# Reading the interface of a minibinder for a bleomycin resistance protein

The target, a bleomycin resistance protein from Flavobacteriaceae: MKITKQFLQVHPVLAVKDVTAAIGFYVHNLGFTLAFADDTKEPRYAGVRRDSVEIHLQWHDASEWQYGIDRPMLRFVIADTEALFNEYKTKGVFHEDTQLRETAWHTKEFAFYDLDRNGLTFYEDL

The starting binder, 66 residues long: SFFRYVDALSNQIEGELDAPIPDPSSRYAQLARFAKNALETLKDFPERADQYDRLQALVDRLEAAM

Modelled complex:
């Protein structure tokens, strides 16, 4: 028996209004690369990847947004949050309140929202 | 490509301006920051002046609607 674990990966699926715009936001601003898309011209589902992290982007029609789409807060575990903060601060992606801070539960972290207002937190345990 | 991102971002901003949410000021500020970042890169590509002018006009609309 060589298989000793069952859980190998999880790929969060984020709701987006336009998959092409979302791919562009993650690739050009956040340093992700395109892993796959279901169509090259008008994708409705795609994956973007950075290092060992992969997330998926799923198109939702405008009528679904009227009735409330659940948008997760993703928490990315990062090796060096200060370096990543300095990388992103020049990309115009931060909210005015975005700061690199220490939390009461002993992390160093910062957060902002993507183009579709999905929550992105980047943190490192201290 | 980056230029496809510019067109898709412009389309999304235009759509949100045409069908605004209630109290949209913070959303429009966010979109303006994303657009201004893309405009900074577009300055290096004068052959893309039409995309630049379109996205700049959308920023002006966002700021006027805040």
């Amino acid at each position: 028996m060589k298989i000793t674990k069952q859980f190998l990966q999880v790929h969060p699926v984020l709701a987006v209004k336009d998959v092409t715009a979302a791919i562009g936001f993650y690739v050009h601003n956040l340093g992700f690369t395109l892993a796959f898309a279901d169509d090259t011209k008008e994708p409705r589902y795609a994956g973007v990847r950075r290092d060992s992290v992969e997330i998926h982007l799923q198109w939702h029609d405008a009528s679904e947004w009227q009735y409330g789409i659940d948008r997760p807060m993703l928490r990315f575990v990062i090796a060096d949050t200060e370096a990543l903060f300095n990388e992103y601060k020049t990309k115009g992606v931060f909210h005015e309140d975005t700061q690199l801070r220490e939390t009461a539960w002993h992390t160093k972290e910062f957060a902002f929202y993507d183009l579709d207002r999905n929550g992105l937190t980047f943190y490192e345990d201290l | 490509s980056f230029f496809r991102y510019v067109d898709a971002l412009s389309n999304q901003i235009e759509g949100e301006l045409d069908a605004p949410i209630p109290d949209p000021s913070s959303r429009y500020a966010q979109l303006a920051r994303f657009a201004k970042n893309a405009l900074e890169t577009l300055k290096d590509f004068p052959e893309r002046a039409d995309q630049y002018d379109r996205l700049q006009a959308l920023v002006d609309r966002l700021e006027a609607a805040m």

The site combines a helical face of the target (T20, A21, G24, F25, H28, N29) with nearby loops and strands, including K17, the stretch from T90 to H95, and Y113 to R117. The binder's first helix lies against the helical face, while its second reaches the two later stretches.

All structures and binding effects here are computed, not measured. Each mutant is built on the current lead, the best design so far, and compared with it.

## 1. F2W

Relative to the starting design, F2W makes a much poorer predicted binder. F2, at the start of the binder's first helix, packs against target H28 and hydrogen-bonds to it through the backbone. Tryptophan keeps the packing but loses the bond, and binder R4 picks up a contact with target K41. The larger ring may sit awkwardly against the histidine. We keep F2.

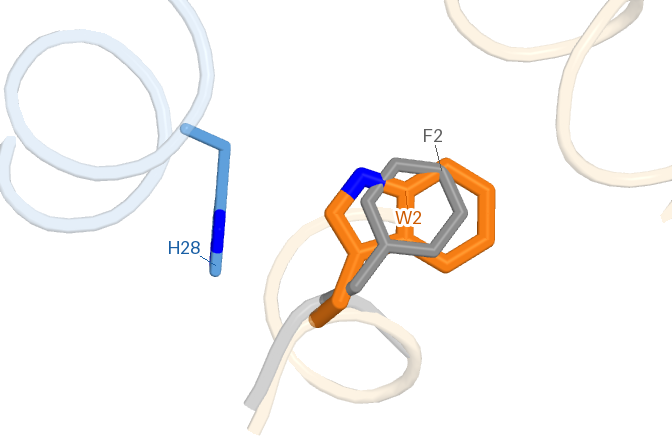
F2W beside target H28, with the old side chain in gray, the new one in orange and target residues in blue. Dashes in these pictures mark polar contacts in a single prediction; the text goes by what most predictions agree on, which may be fewer bonds.

## 2. Q12R

Flag on Q12R: probably no change in affinity, by prediction. Q12, in the first helix, rests on target L115. Arginine keeps that contact, bonds to the L115 backbone, and reaches target K17 and D116, forming a salt bridge with the latter. However, binder A8 loses target T20, L9 loses L115, and E16 loses its salt bridge to K17. Gains and losses appear to cancel, and Q12 stays.

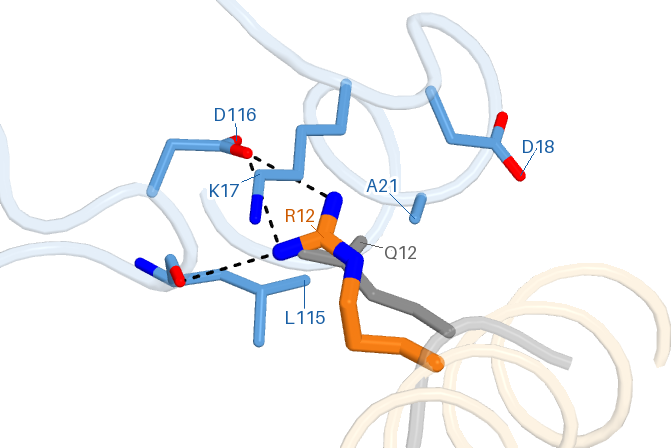
Q12R with target K17, D18, A21, L115 and D116.

## 3. Y5H

Introduce Y5H and you get a large decline in predicted binding. Y5 lies across target A21, G24, F25 and H28 and hydrogen-bonds to N29. With histidine, the binder cannot be placed reliably, so there are no new contacts to read. A smaller, more polar ring probably cannot cover this surface and still reach N29. We keep the tyrosine.

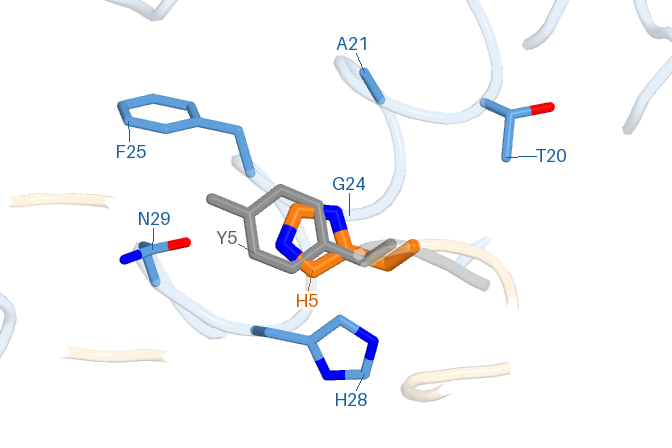
Y5H with target T20, A21, G24, F25, H28 and N29.

## 4. N37Y

Against the current lead, N37Y makes a better predicted binder. N37, in the second helix, hydrogen-bonds to target N29 and the K91 backbone, and packs on K91. Tyrosine spreads over H28, N29 and K91 while still bonding to K91. Binder R4 also gains target K41, although F2 and Y5 lose their bonds to H28 and N29. The broader packing plausibly outweighs those losses. This mutant becomes the current lead.

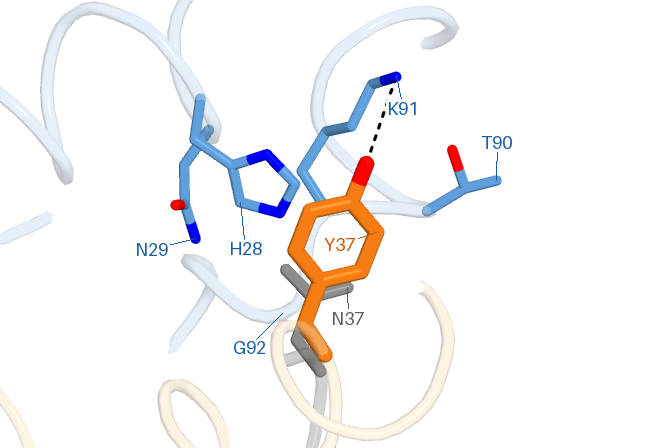
N37Y with target H28, N29, T90, K91 and G92.

## 5. F2W+Y37F

Flag on F2W+Y37F: a large predicted affinity loss. W2 packs on target H28 and this time makes the backbone bond too. F37, lacking the hydroxyl, loses the bond to K91 and shifts from H28 and N29 toward T90 and G92. Elsewhere, binder Q12 and E16 gain contacts with target D116 and K17, while Q30 loses its bond to Y113. F2W has already been costly alone, so we cannot pin this on the hydroxyl. Neither mutation is kept.

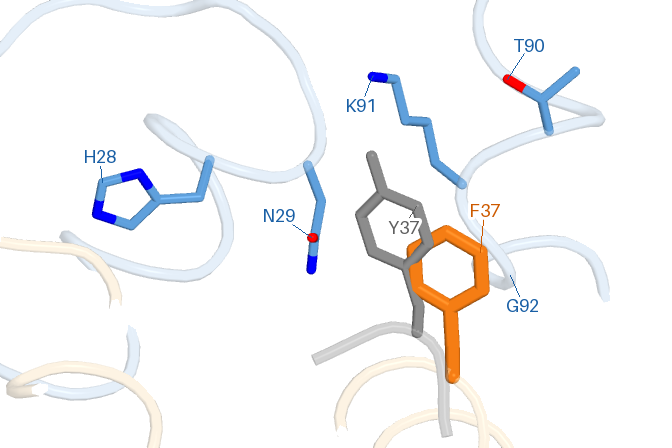
Y37F with target H28, N29, T90, K91 and G92.

## 6. D53N

Introduce D53N and predicted binding hardly shifts. Position 53 is in the binder's third helix, and neither residue makes lasting contact with the target. Removing a charge away from the interface seems to matter little. The current lead stands.

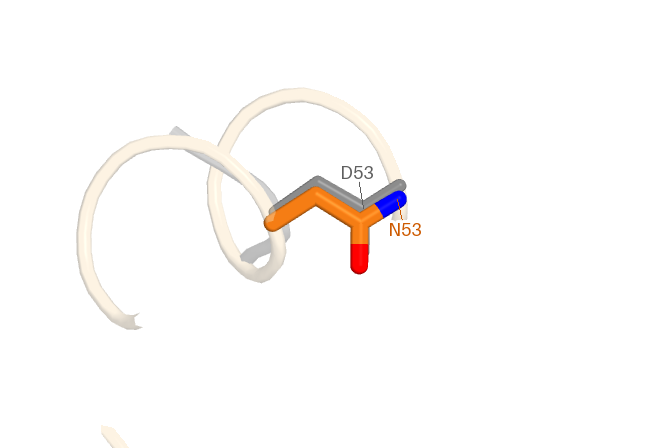
D53N, with no target residue close enough to draw.

## 7. G15D+F34I

Compared with the current lead, G15D+F34I gives a better predicted binder. Position 15, in the first helix, stays clear of the target. In the second helix, F34 touches target F25, V93, D114 and L115, whereas isoleucine touches only F25. Binder Y5 also recovers its bond to target N29. A compact side chain may let the helices settle more closely, but G15D could contribute indirectly, and the two are not separated. Both are carried forward.

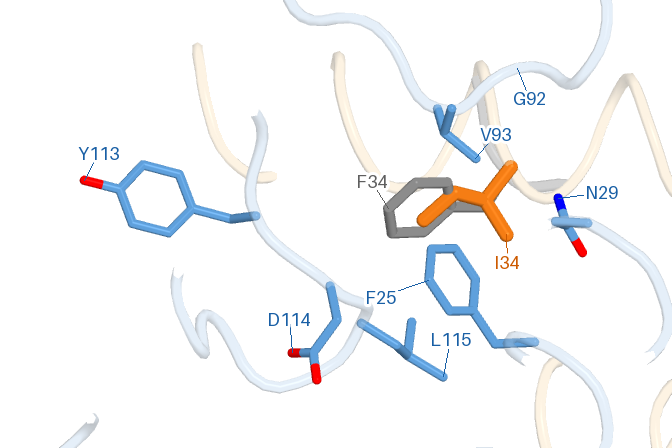
F34I with target F25, N29, G92, V93, Y113, D114 and L115.

## 8. F2T+Y37L

Flag on F2T+Y37L: a steep predicted drop in affinity. In the current lead, F2 covers target H28, and Y37 lies on N29, T90 and K91 with a bond to K91. The mutant has no dependable modelled placement. Removing both aromatic rings probably strips too much packing from this end of the interface, though we cannot divide the blame. Both mutations are dropped.

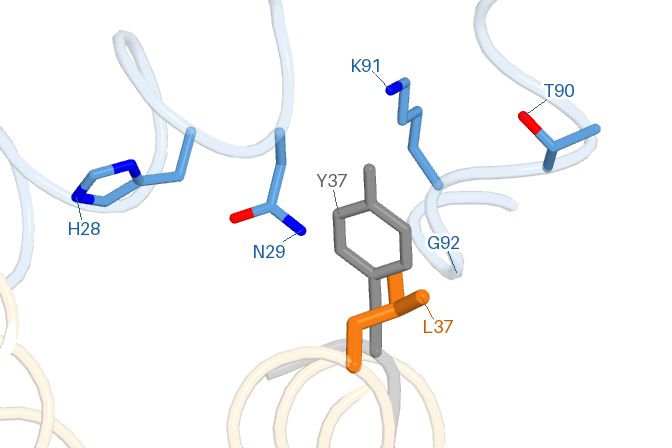
Y37L with target H28, N29, T90, K91 and G92.

## 9. Q12L+D23Q+M66Q

Introduce Q12L+D23Q+M66Q and you get an improvement in predicted binding. By now Q12 only grazes the target around K17 and L115. Leucine packs against L115, a natural pairing of hydrophobic side chains. Binder loop positions 23 and 66 have no stable target contact before or after. That makes Q12L the most visible explanation, but it is not tested alone. All three join the current lead.

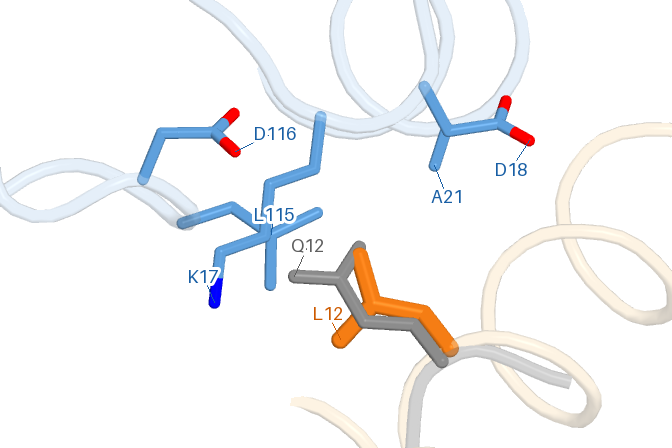
Q12L with target K17, D18, A21, L115 and D116.

## 10. R27Y

Relative to the current lead, R27Y makes an equivalent predicted binder. R27, in the second helix, packs on target R117 and bonds to the L115 backbone, but puts its positive charge near K17. Tyrosine removes that repulsion, hydrogen-bonds to K17 and keeps the R117 packing, while giving up the L115 bond. It looks like an even trade, and R27 stays.

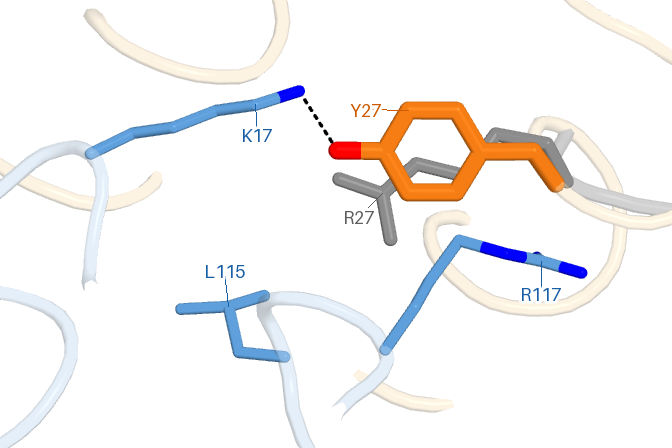
R27Y with target K17, L115 and R117.

## 11. Y5N+A8H+Y37M

Flag on Y5N+A8H+Y37M: a large predicted loss of affinity. N5 retains only the packing on target G24 and a new bond to H28. H8 keeps alanine's contacts with target T20 and A21 and adds a bond to D18. M37 lies on T90 and K91 but loses N29 and the K91 bond. Binder L12 and E16 also let go of target L115 and K17. The new polar contacts seem a poor exchange for both tyrosines, and nothing is kept.

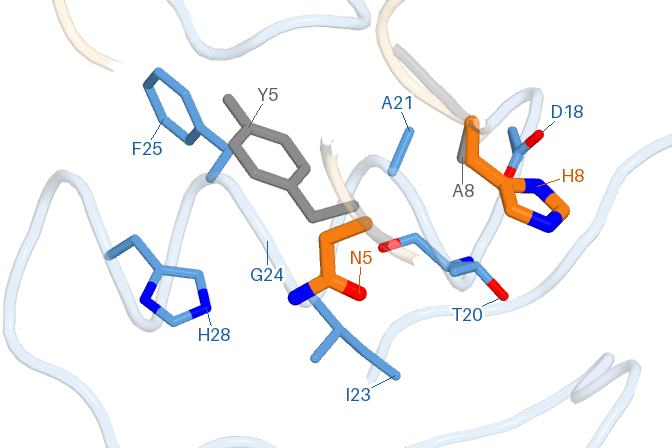
Y5N and A8H with target D18, T20, A21, G24, F25 and H28.

## 12. L12V+R33N

Introduce L12V+R33N and you get essentially no shift in predicted binding. The shorter V12 touches target D18 instead of L115. In the second helix, N33 keeps arginine's packing on target G92 but loses its bond to the F94 backbone. Neither lost contact appears essential, which cautions against crediting leucine alone in mutant 9. The current lead is unchanged.

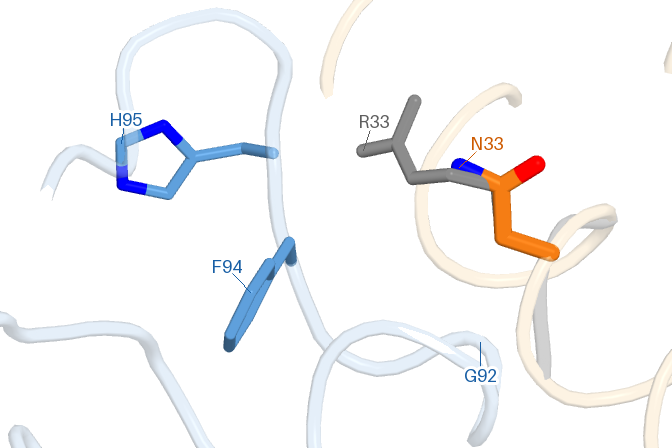
R33N with target G92, F94 and H95.

## 13. I34M

Against the current lead, I34M makes a much poorer predicted binder. Methionine keeps the packing on target F25 and adds L115, and binder R33 gains target H95. These added contacts do not explain the loss. Both methionine and the original phenylalanine extend to L115, so perhaps the space suits a shorter, branched hydrophobic residue. We keep I34.

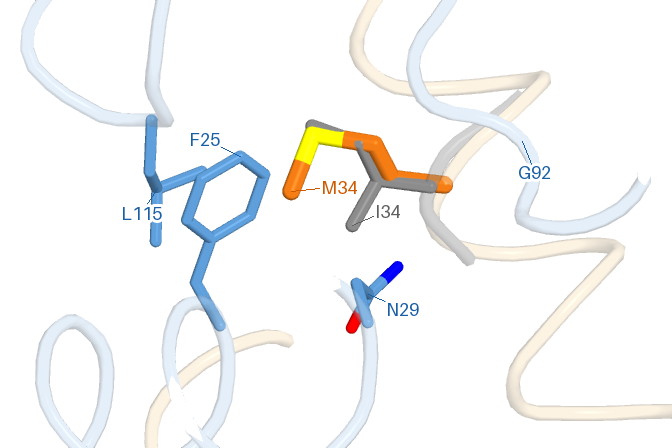
I34M with target F25, N29, G92 and L115.

## 14. F2W

Flag on F2W, now in the current lead's background: a predicted affinity loss. Both rings pack on target H28, so the contacts offer no explanation. The drop is smaller than in mutant 1 but points the same way, suggesting that extra bulk fits poorly here. F2 stays.

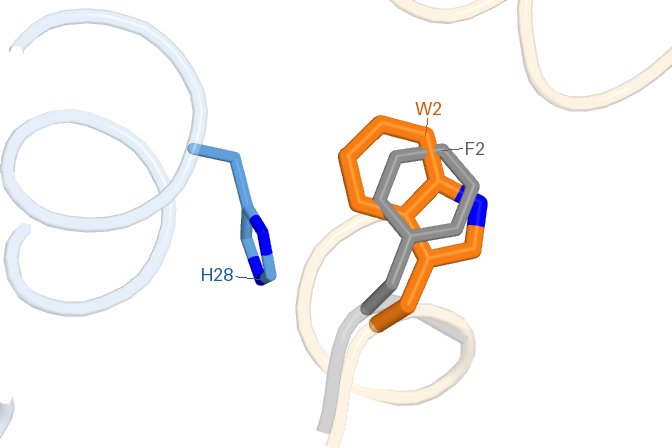
F2W beside target H28.

## 15. Q30E+I34T

Introduce Q30E+I34T and predicted binding declines sharply. Q30, in the second helix, bonds to the backbone of target D114, whereas glutamate only touches H95. Glutamate lacks the amide hydrogen-bond donor and may be repelled by D114. T34 keeps target F25 and adds bonds to the G92 backbone, but is less hydrophobic than isoleucine. Binder L12 also loses target L115. Either mutation could be responsible, and neither is kept.

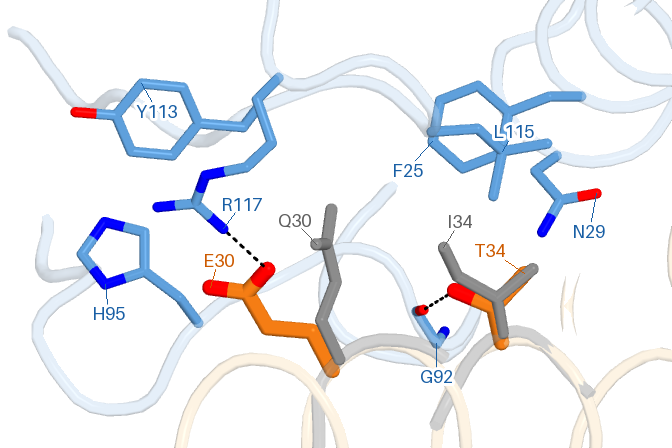
Q30E and I34T with target F25, N29, G92, H95, Y113, L115 and R117.

## 16. E16S+Q30A+Y37S

Compared with the current lead, E16S+Q30A+Y37S gives a far poorer predicted binder. S16 gives up the salt bridge to target K17, and A30 the bond to D114. S37 bonds to the K91 backbone but loses tyrosine's packing, and binder L12 slips off target L115. These short side chains probably leave too little holding the site, so all are discarded.

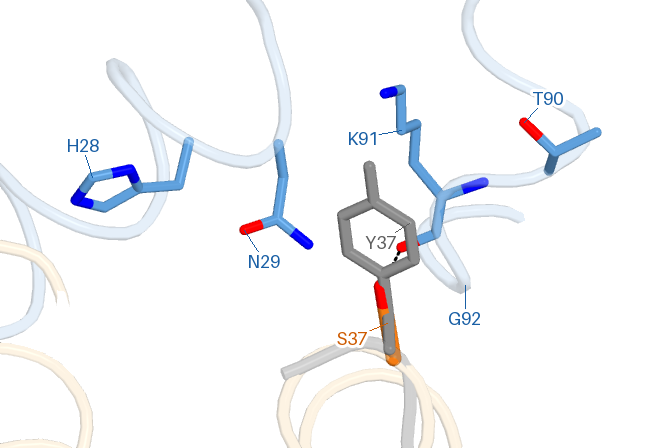
Y37S with target H28, N29, T90, K91 and G92.

## 17. E16P+Q30E+I34K

Flag on E16P+Q30E+I34K: a large predicted affinity loss. The replaced residues engage target K17, D114 and F25, respectively, and without them the modelled complex is too uncertain to read. Proline can disrupt a helix, glutamate removes a donor, and lysine brings charge to a hydrophobic contact. Any of these could contribute. The current lead stands.

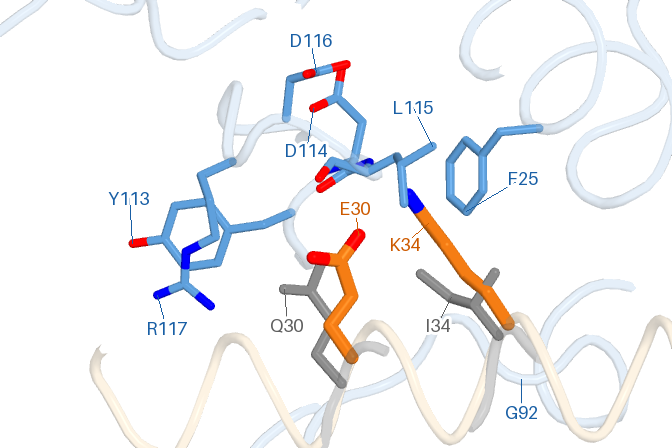
Q30E and I34K, laid onto the earlier design's pose, with target F25, G92, Y113, D114, L115 and R117.

## The best design

Mutant 9 is the best overall, carrying Q12L+G15D+D23Q+F34I+N37Y+M66Q. It is predicted to bind far better than the start, with a confidently modelled interface.

Its sequence: SFFRYVDALSNLIEDELDAPIPQPSSRYAQLARIAKYALETLKDFPERADQYDRLQALVDRLEAAQ

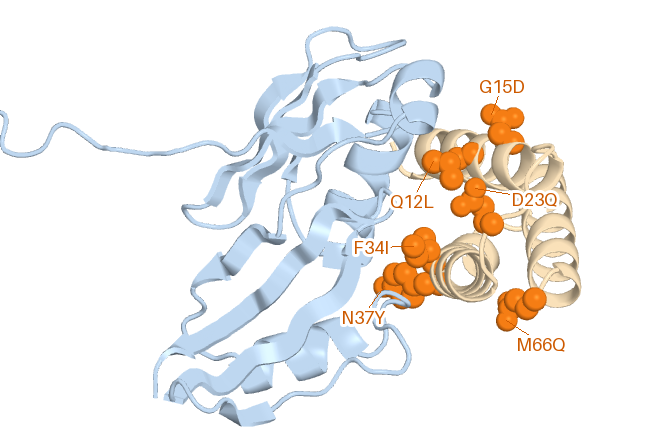
The whole final complex, with the target in pale blue, the binder in pale orange and side chains that differ from the start as orange spheres.

## What this target wants

The predictions favor aromatic packing on the target's helical face and the loop beside it. Binder position 5 suits tyrosine, which covers target A21, G24, F25 and H28 and bonds to N29. Position 2 suits phenylalanine against H28. Position 37 suits tyrosine, lying on N29, T90 and K91 with a bond to K91. At position 34 they favor isoleucine, compact and hydrophobic, against target F25.

Around this core, the favored design has binder A8 on target T20 and A21, and L9 and L12 on L115. Binder E16 pairs with target K17, and Q30 bonds to the D114 backbone. Both are worth retaining, though they were only changed alongside other mutations. Positions 12, 27 and 33 appear more forgiving, and asparagine at 53 makes little difference.

The predictions argue against tryptophan at 2, histidine at 5 and methionine at 34. With less certainty, because the mutations came in groups, they also disfavor replacing Y37, putting polar or charged residues at 34, and glutamate at 30. Extra contacts alone are a poor guide, since against this target the fit of a side chain seems to matter more than its reach.